# Reading antibody changes against a LuxR-type helix-turn-helix protein

The surface this antibody covers is a stretch of helices joined by a short loop, with basic side chains on either side of a polar center. It belongs to an HTH luxR-type domain-containing protein from Hyphomicrobiales.

Target sequence: MDATELTALTLFANGRSADEIAQTLSLSKSMVQHHLRVATRKLGGRNRVHAVAIAVETGLIKPARGERA

Starting antibody Fv: VH: QVQLQESGPELVKPGASVKISCKASGYSFTDQEFSWVKQSNGKSLEWIGIIFPDDDYANYNQKFKGKATLTVDQASSTAYMQLNSLTSEDSAVYYCVRNNKKDGGLLYWGQGTTLTVSS VL: DIVLTQSPSSIYASLGERVTLTCKASQDVSRFVNWFQQKPGKSPKTLIYRSSILADGVPSRFSGGGSGQDYSLTISSLEFEDIGIYYCLQYDDYPWTFGGGTRLEIK

Co-folded model of the target and the binder:
């Protein structure tokens, strides 16, 4: 998994929208969707939610706690 | 130099299908993304969709879902677009367009394939 | 879908004149704008990507700019070979969409 894919997945896991990820990484929204799809495939996830679960379980990412609900 | 070579002009009957090819050279094929674009009779250009050769994932403009099917063949470095159930409204010039994650956008255009659908 | 509105629809200008074309997006496209030229009977040629980066082999008299919803293409000194139609494209979000074009003619 390359650094951009990992960073995009980490932001997604922390509850960021595609718009927020795009702005943070200076990528187009279409490119953000591509990176998240490739990260999901490389992790063997059935979808992005499953990819996040795999990444957390294996210690690849550590989501931050939300400050309020 | 030309790095995308599309297949030649097509004259087909309504109801038929056609498969347009786009041979790429000079780059790692899996680092490329291929878009297809329709240009008809002085009208604005329309993006049909994009395909990613590394995993065969395609994203379609909703307008062309069911009309167009995008595929790639890594062994021959060739992208394909199949158009189904042709009508006269499908008569246009079709471009394959190479884009790259690093370069962005629709940077390199094929020479175009003219499709004429007539009875 | 993101709508791109190009203006003016036609330009008649003299050799050596500075020419500016505009492209307005219906929403912020974060500079993911491409400009390309199409000469009669020819395939398109990309001039500018990422709103301001000149594509390889494009003369330095071409420049691009803008941000948010408002983008422009400038030809600093018009040459005869610049006759054609100029299009903008946004590639920020799917579906990718094109402007209607600006026709450039020389007086």
């Amino acid at each position: 998994m390359d650094a951009t894919e990992l960073t995009a997945l980490t932001l997604f896991a922390n509850g960021r929208s595609a718009d927020e990820i795009a702005q943070t990484l200076s990528l187009s929204k279409s490119m953000v969707q591509h990176h998240l799809r490739v990260a999901t495939r490389k992790l063997g996830g059935r979808n992005r939610v499953h990819a996040v679960a795999i990444a957390v379980e294996t210690g690849l990412i550590k989501p931050a706690r939300g400050e309020r609900a | 130099q030309v790095q995308l070579q599309e297949s030649g002009p097509e004259l087909v009957k309504p109801g038929a299908s056609v498969k347009i090819s786009c041979k790429a050279s000079g780059y790692s094929f899996t680092d490329q993304e291929f878009s297809w674009v329709k240009q008809s009779n002085g009208k604005s250009l329309e993006w049909i969709g994009i395909i990613f050769p590394d995993d065969d994932y395609a994203n379609y403009n909703q307008k062309f879902k069911g009309k167009a099917t995008l595929t790639v063949d890594q062994a021959s470095s060739t992208a394909y677009m199949q158009l189904n159930s042709l009508t006269s409204e499908d008569s246009a010039v079709y471009y394959c367009v190479r884009n790259n994650k690093k370069d962005g956008g629709l940077l390199y255009w094929g020479q175009g394939t003219t499709l004429t659908v007539s009875s | 879908d993101i709508v791109l509105t190009q203006s003016p629809s036609s330009i008649y200008a003299s050799l050596g004149e500075r020419v500016t074309l505009t492209c307005k997006a219906s929403q912020d496209v974060s500079r993911f704008v491409n400009w390309f030229q199409q000469k009669p009977g020819k395939s398109p040629k990309t001039l500018i990507y990422r709103s301001s980066i000149l594509a390889d082999g494009v003369p330095s008299r071409f420049s691009g700019g803008g941000s948010g919803q408002d983008y422009s293409l400038t030809i600093s000194s018009l040459e005869f070979e610049d006759i054609g139609i100029y299009y903008c494209l946004q590639y920020d979000d799917y579906p990718w969409t094109f402007g209607g074009g600006t026709r450039l003619e020389i007086k």

Every structure and outcome here comes from computation, and none has been measured. Numbering runs sequentially along each chain. Antibody residues carry a heavy-chain or light-chain label, and all others belong to the target.

At the outset, heavy-chain CDR-H2 lies against helical H34, R37 and R41. Light-chain CDR-L1 covers loop residues L27 and S28, while CDR-L3 meets K29 and S30 just beyond them. Each mutant is built from and compared with the reference, the best design so far.

## Heavy-chain F52->W and light-chain Y91->N

Heavy-chain F52 rests against H34, and light-chain Y91 makes a backbone hydrogen bond to S30. The pair of changes is predicted to be advantageous and becomes the reference.

The tryptophan reaches M31 as well as H34, whereas the asparagine only grazes S28 and S30. Heavy-chain D54 gains hydrogen bonds to H34 and R41, and heavy-chain D55 trades its R41 salt bridge for contact with V38. The broader ring may help, though neither change is tested alone.

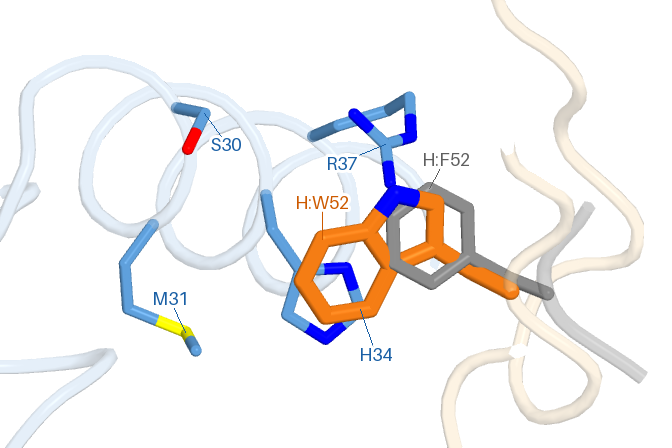
Heavy-chain F52->W near target M31 and H34, with the old side chain gray, the new one orange and target residues blue. Dashes in these pictures mark polar contacts in a single prediction; a bond that most other predictions lack is treated as absent in the text.

## Light-chain F32->G and D92->T

Light-chain F32 covers L27 and S28. Light-chain D92 pairs its backbone with K29 and S30, and also forms a salt bridge and a further hydrogen bond with K29.

The calculation strongly disfavors this mutant and finds no reliable binding mode. Glycine removes the ring and threonine the charge, plausibly loosening neighboring footholds at once.

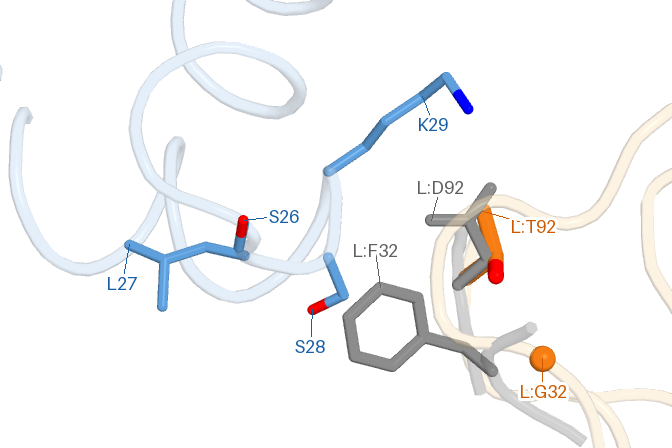
Light-chain F32->G and D92->T overlaid on the reference pose, beside target L27, S28 and K29.

## Heavy-chain Y57->F and light-chain D93->E

Heavy-chain Y57 lies against R37, and light-chain D93 against K29. Conservative as they are, these changes are predicted to be damaging.

Both contacts survive, the glutamate adds a salt bridge to K29, and light-chain D92 also settles against that lysine. The contacts do not explain the setback.

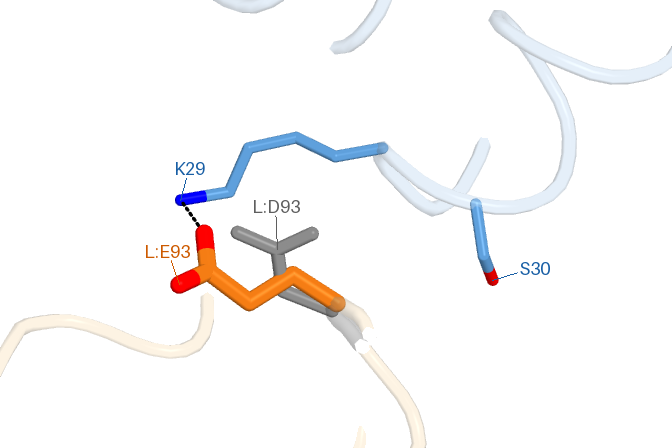
Light-chain D93->E beside target K29 and S30.

## Light-chain F32->V and D92->E

The ring over L27 and S28 gives way to a small hydrophobic side chain, and the acid paired with K29 lengthens. The predicted damage is severe, with no dependable placement of the antibody.

Keeping hydrophobicity and charge is not enough here, perhaps because shape and reach also matter.

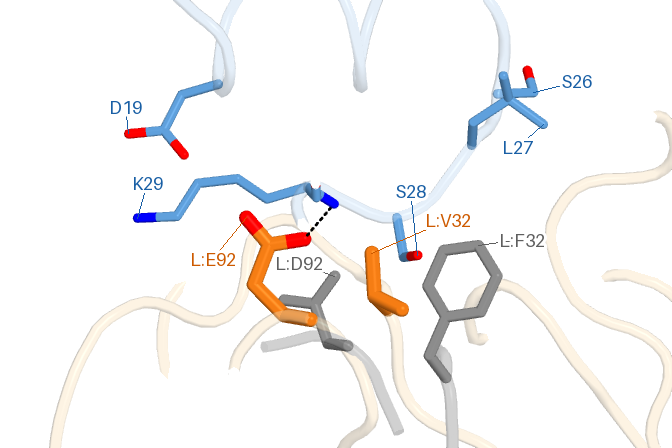
Light-chain F32->V and D92->E near target L27, S28 and K29.

## Light-chain D92->T

The aspartate that engages K29 and S30 now changes alone. This mutant is disfavored by the calculation.

Threonine keeps the backbone pairing but loses the salt bridge and the extra hydrogen bond, while light-chain D93 takes over the bridge to K29. The setback is milder than with light-chain F32->G included, suggesting that the ring matters in its own right.

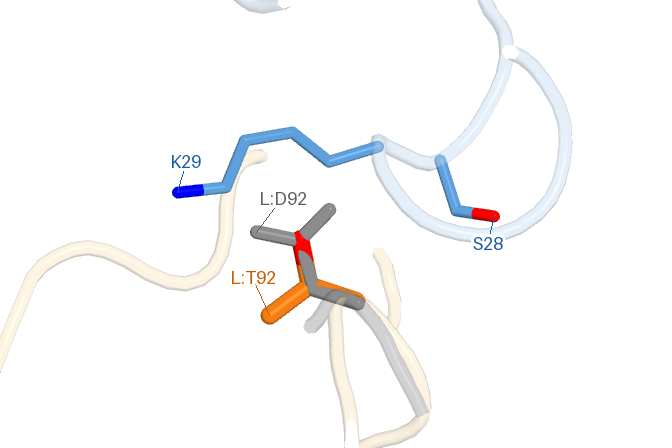
Light-chain D92->T beside target S28 and K29.

## Heavy-chain D54->W and D56->Y

Heavy-chain D54 hydrogen-bonds to H34 and, through backbone, to R41; heavy-chain D56 has no consistent target contact. Together the changes are predicted to be very damaging.

The tryptophan meets V38 but forms neither bond, and the tyrosine finds no partner. Heavy-chain W52 loses M31, although heavy-chain D103 gains the target loop and heavy-chain D55 regains R41. Replacing two acids with bulky rings probably suits this basic helix poorly.

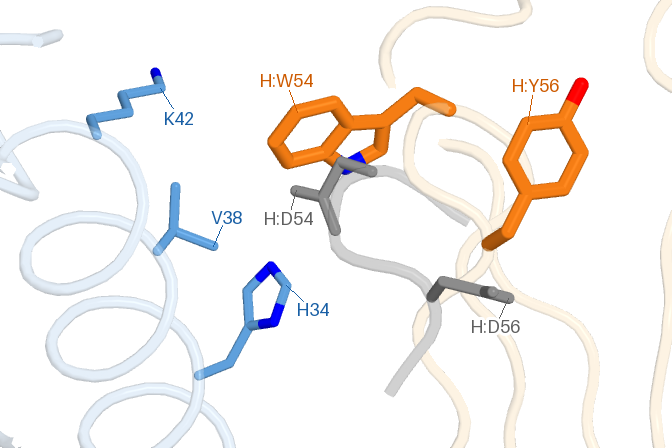
Heavy-chain D54->W and D56->Y near target H34, V38 and K42.

## Light-chain D92->Y

An aromatic residue replaces the aspartate that bridges to K29 and pairs with the backbone of K29 and S30. The calculation favors the change, and the mutant becomes the reference.

Tyrosine preserves the backbone pairing, lies against A22, S28 and K29, and hydrogen-bonds to D19. Light-chain D93 supplies the salt bridge to K29, while heavy-chain D54 loses its R41 bond. The likely benefit is a ring that covers more surface and carries a hydroxyl to the neighboring helix.

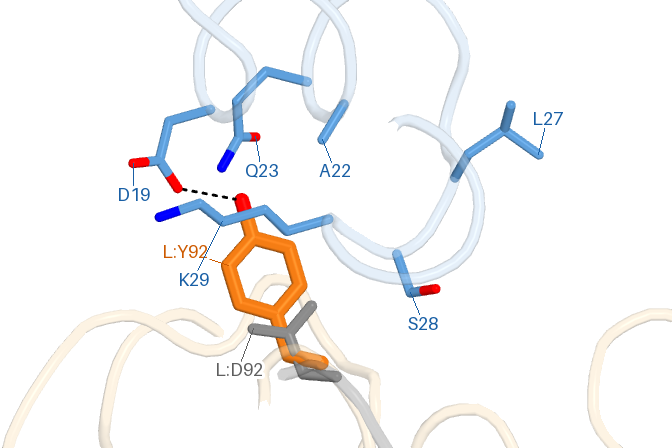
Light-chain D92->Y among target D19, A22, S28 and K29.

## Heavy-chain W52->F and light-chain N91->Y

These changes restore the starting residues where tryptophan touches M31 and H34 and asparagine skims S28 and S30. The reversal is predicted to be damaging.

Phenylalanine reaches only H34, and tyrosine stays at the margin. Hydrogen bonds from heavy-chain D54 to H34 and light-chain R50 to S26 disappear, though heavy-chain D55 recovers its R41 bridge. This supports the earlier pair without separating its members.

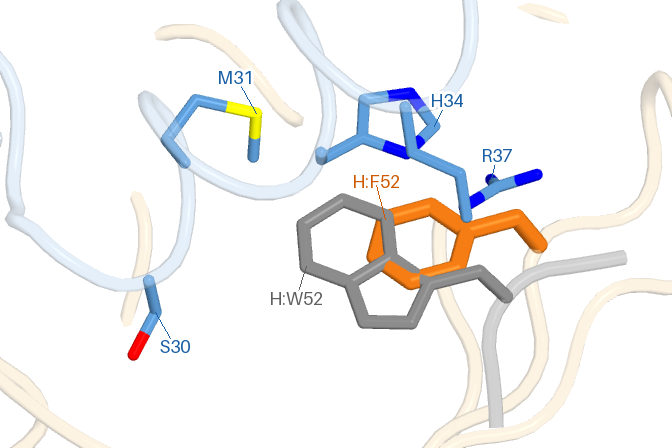
Heavy-chain W52->F near target M31 and H34.

## Heavy-chain Y57->Q and light-chain D93->R

Heavy-chain Y57 leans on R37, and light-chain D93 forms a salt bridge with K29. The mutant is heavily disfavored, and the calculation cannot place it with confidence.

Arginine would put a positive charge beside the lysine, while glutamine removes the flat ring against R37. Either could contribute.

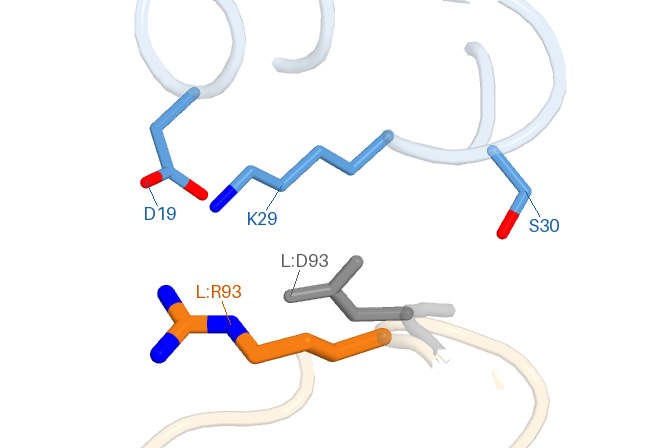
Light-chain D93->R superimposed on the reference pose, near target D19, K29 and S30.

## Light-chain D28->Q and Y92->E

Light-chain D28 has no regular target partner, whereas light-chain Y92 spans D19, A22 and S28 through S30. The calculation disfavors the pair by a wide margin.

Glutamine remains out of contact, and glutamate keeps only the backbone pairing. Losing the ring and bringing an acid near D19 are plausible causes, though an indirect effect of the glutamine remains possible.

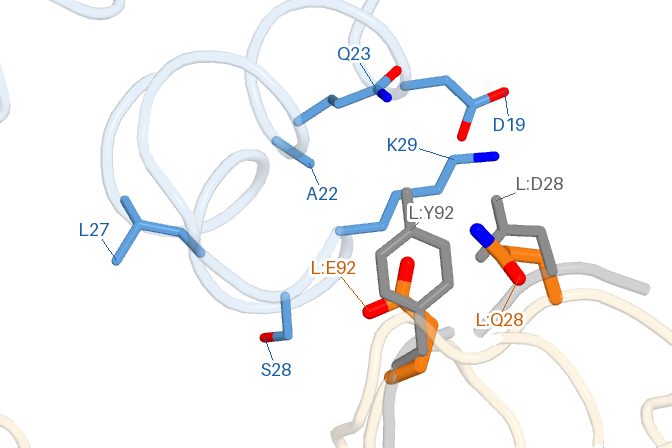
Light-chain D28->Q and Y92->E, with target D19, A22, S28 and K29.

## Heavy-chain Y57->R and light-chain Y92->R

One tyrosine rests on R37, and the other reaches from K29 to D19. Exchanging both for arginine is predicted to be highly damaging, and no convincing complex emerges.

Arginine might pair with D19 in principle, but both new charges would sit near basic target residues, and both rings are gone.

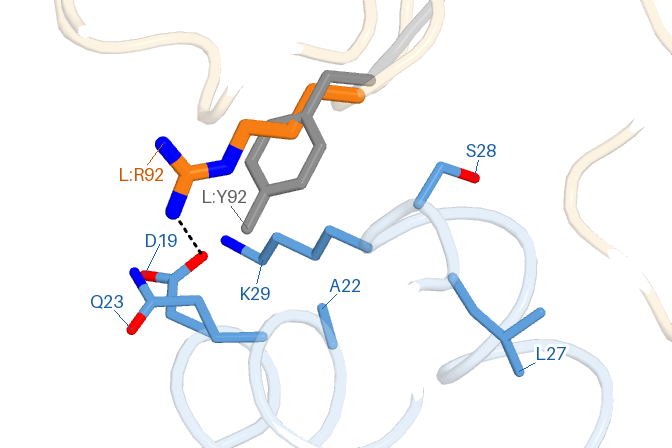
Light-chain Y92->R near target D19, A22 and K29.

## Light-chain Y92->N

A small amide replaces the ring that covers A22, S28 and K29 and bonds to D19. The calculation disfavors this single change.

Asparagine retains the backbone pairing and hydrogen-bonds to the K29 backbone, but the packing and D19 bond vanish. Polarity alone apparently cannot replace tyrosine's reach.

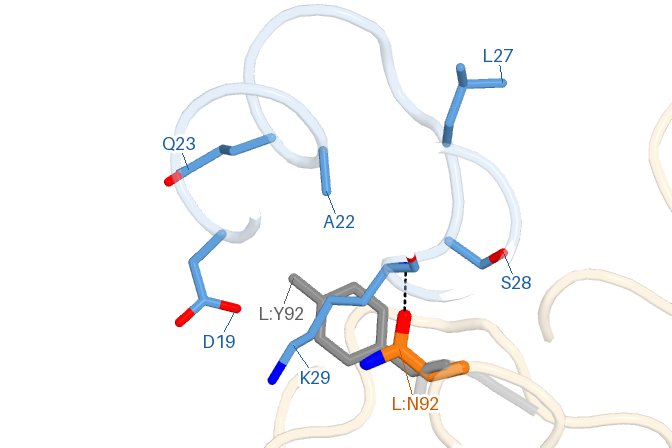
Light-chain Y92->N beside target D19, A22, S28 and K29.

## Light-chain R50->L and D93->W

Light-chain R50, in CDR-L2, hydrogen-bonds to the backbone of S26, and light-chain D93 bridges to K29. This combination is predicted to be severely damaging.

Leucine loses touch with the target, and tryptophan lies against K29 without a charge to complement it. Hydrophobic bulk seems a poor exchange for these polar links.

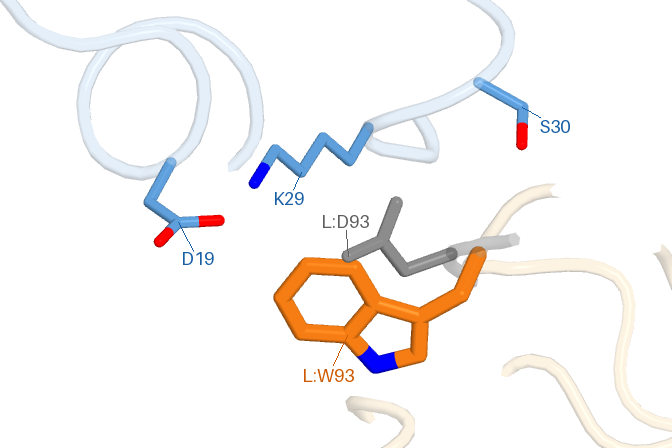
Light-chain D93->W near target D19, K29 and S30.

## Heavy-chain Y57->D and light-chain R50->A

The ring against R37 becomes an acid, and the side chain bonded to S26 shrinks to a methyl group. The calculation strongly disfavors the result.

The aspartate forms salt bridges with R37 and R41, but heavy-chain D55 loses R37 and takes over the H34 bond from heavy-chain D54. Contacts with M31 and S26 disappear too. New bridges may be of little value when they displace existing interactions, and the missing arginine could also be responsible.

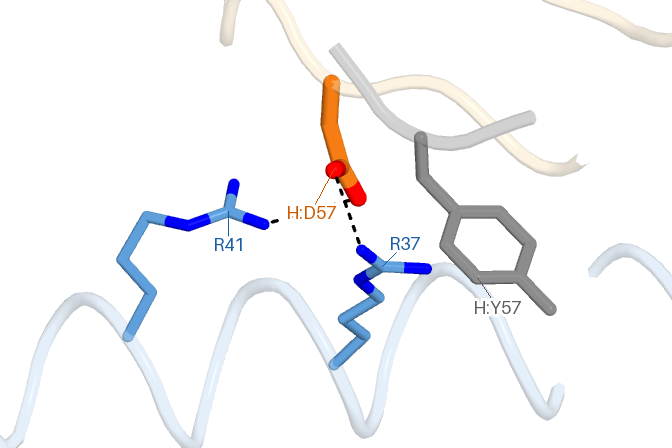
Heavy-chain Y57->D beside target R37 and R41.

## Heavy-chain D54->E and light-chain D93->T

Heavy-chain D54 hydrogen-bonds to H34, and light-chain D93 pairs with K29. The changes are predicted to be tolerated, with no clear gain or loss, so the reference stays.

Glutamate keeps the H34 bond, packs against H34 and V38, and adds a backbone bond to R41, but approaches the like-charged E5. Threonine touches K29 without a salt bridge. Gains and losses may cancel.

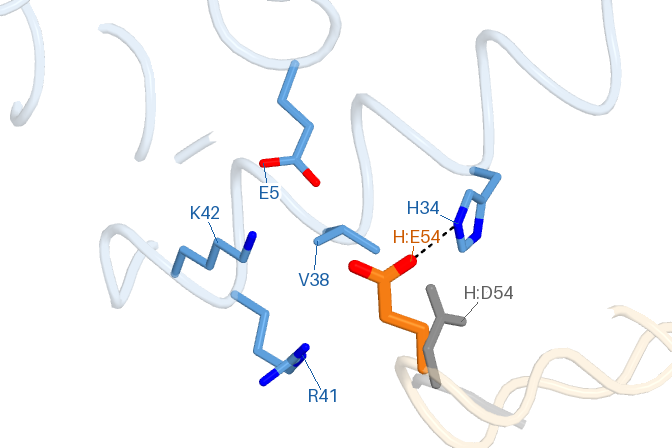
Heavy-chain D54->E among target E5, H34, V38 and R41.

## Light-chain Y94->R and W96->F

Light-chain Y94 rests against S30, while light-chain W96 makes no lasting target contact. This mutant is predicted to be advantageous and becomes the reference.

Arginine keeps the packing and hydrogen-bonds to both the side chain and backbone of S30, which phenylalanine now touches too. Heavy-chain W52 loses M31, and light-chain Y92 gives up one backbone bond to S30. Closer engagement of the serine probably helps, but the credit belongs to the pair.

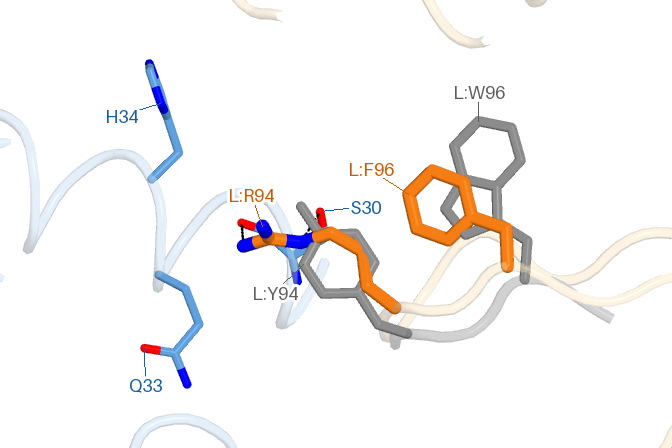
Light-chain Y94->R and W96->F near target S30, Q33 and H34.

## Light-chain Y92->D

The starting aspartate returns in place of the tyrosine touching D19, A22, S28 and K29. The reversal is disfavored by the calculation.

Aspartate keeps the backbone pairing and reclaims the K29 salt bridge, but light-chain D93 loses its own. The bridge merely moves while the ring's contacts are lost, which likely explains the decline.

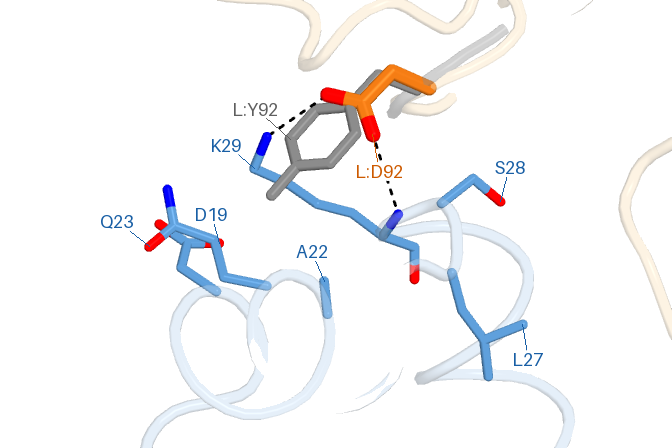
Light-chain Y92->D near target D19, A22, S28 and K29.

## What the target asks of a binder

The best design carries heavy-chain F52->W and light-chain Y91->N, D92->Y, Y94->R and W96->F. It is strongly favored over the start, and its interface is predicted with confidence.

Final antibody Fv: VH: QVQLQESGPELVKPGASVKISCKASGYSFTDQEFSWVKQSNGKSLEWIGIIWPDDDYANYNQKFKGKATLTVDQASSTAYMQLNSLTSEDSAVYYCVRNNKKDGGLLYWGQGTTLTVSS VL: DIVLTQSPSSIYASLGERVTLTCKASQDVSRFVNWFQQKPGKSPKTLIYRSSILADGVPSRFSGGGSGQDYSLTISSLEFEDIGIYYCLQNYDRPFTFGGGTRLEIK

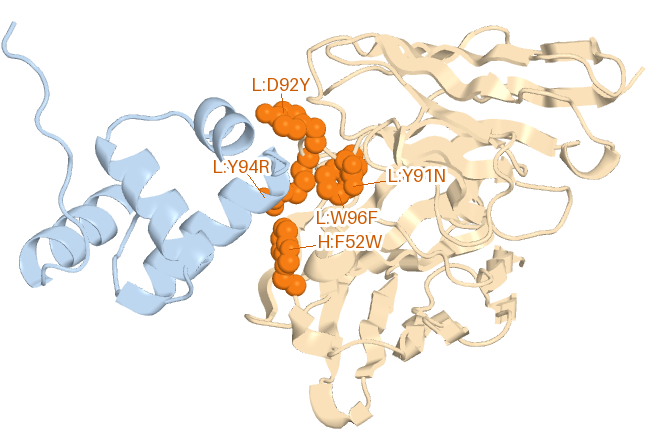
The whole final complex, with the target pale blue, the antibody pale orange and side chains that differ from the start as orange spheres.

The predictions favor a light chain that grips the target loop and the start of the following helix. The clearest preference is tyrosine at light-chain 92, adding packing and a D19 hydrogen bond to backbone pairing that smaller residues also provide. Around it, the favored arrangement has an aromatic light-chain F32 over L27 and S28, an acidic light-chain D93 by K29, and light-chain R94 and F96 at target S30. Light-chain S30 also hydrogen-bonds to Q23.

On the heavy chain, the predictions favor rings alongside acids: heavy-chain W52 and D54 at H34, and heavy-chain Y57 and D55 at R37. Heavy-chain K101 covers M31.

Mutants fare poorly in the calculation when they shrink light-chain F32, replace heavy-chain Y57 or light-chain R50, put bulky rings at heavy-chain 54 and 56, or place arginine at light-chain 92 or 93. These warnings all come from paired changes, so individual blame is uncertain. An added salt bridge is no guarantee of better predicted binding, especially when it costs a well-placed ring.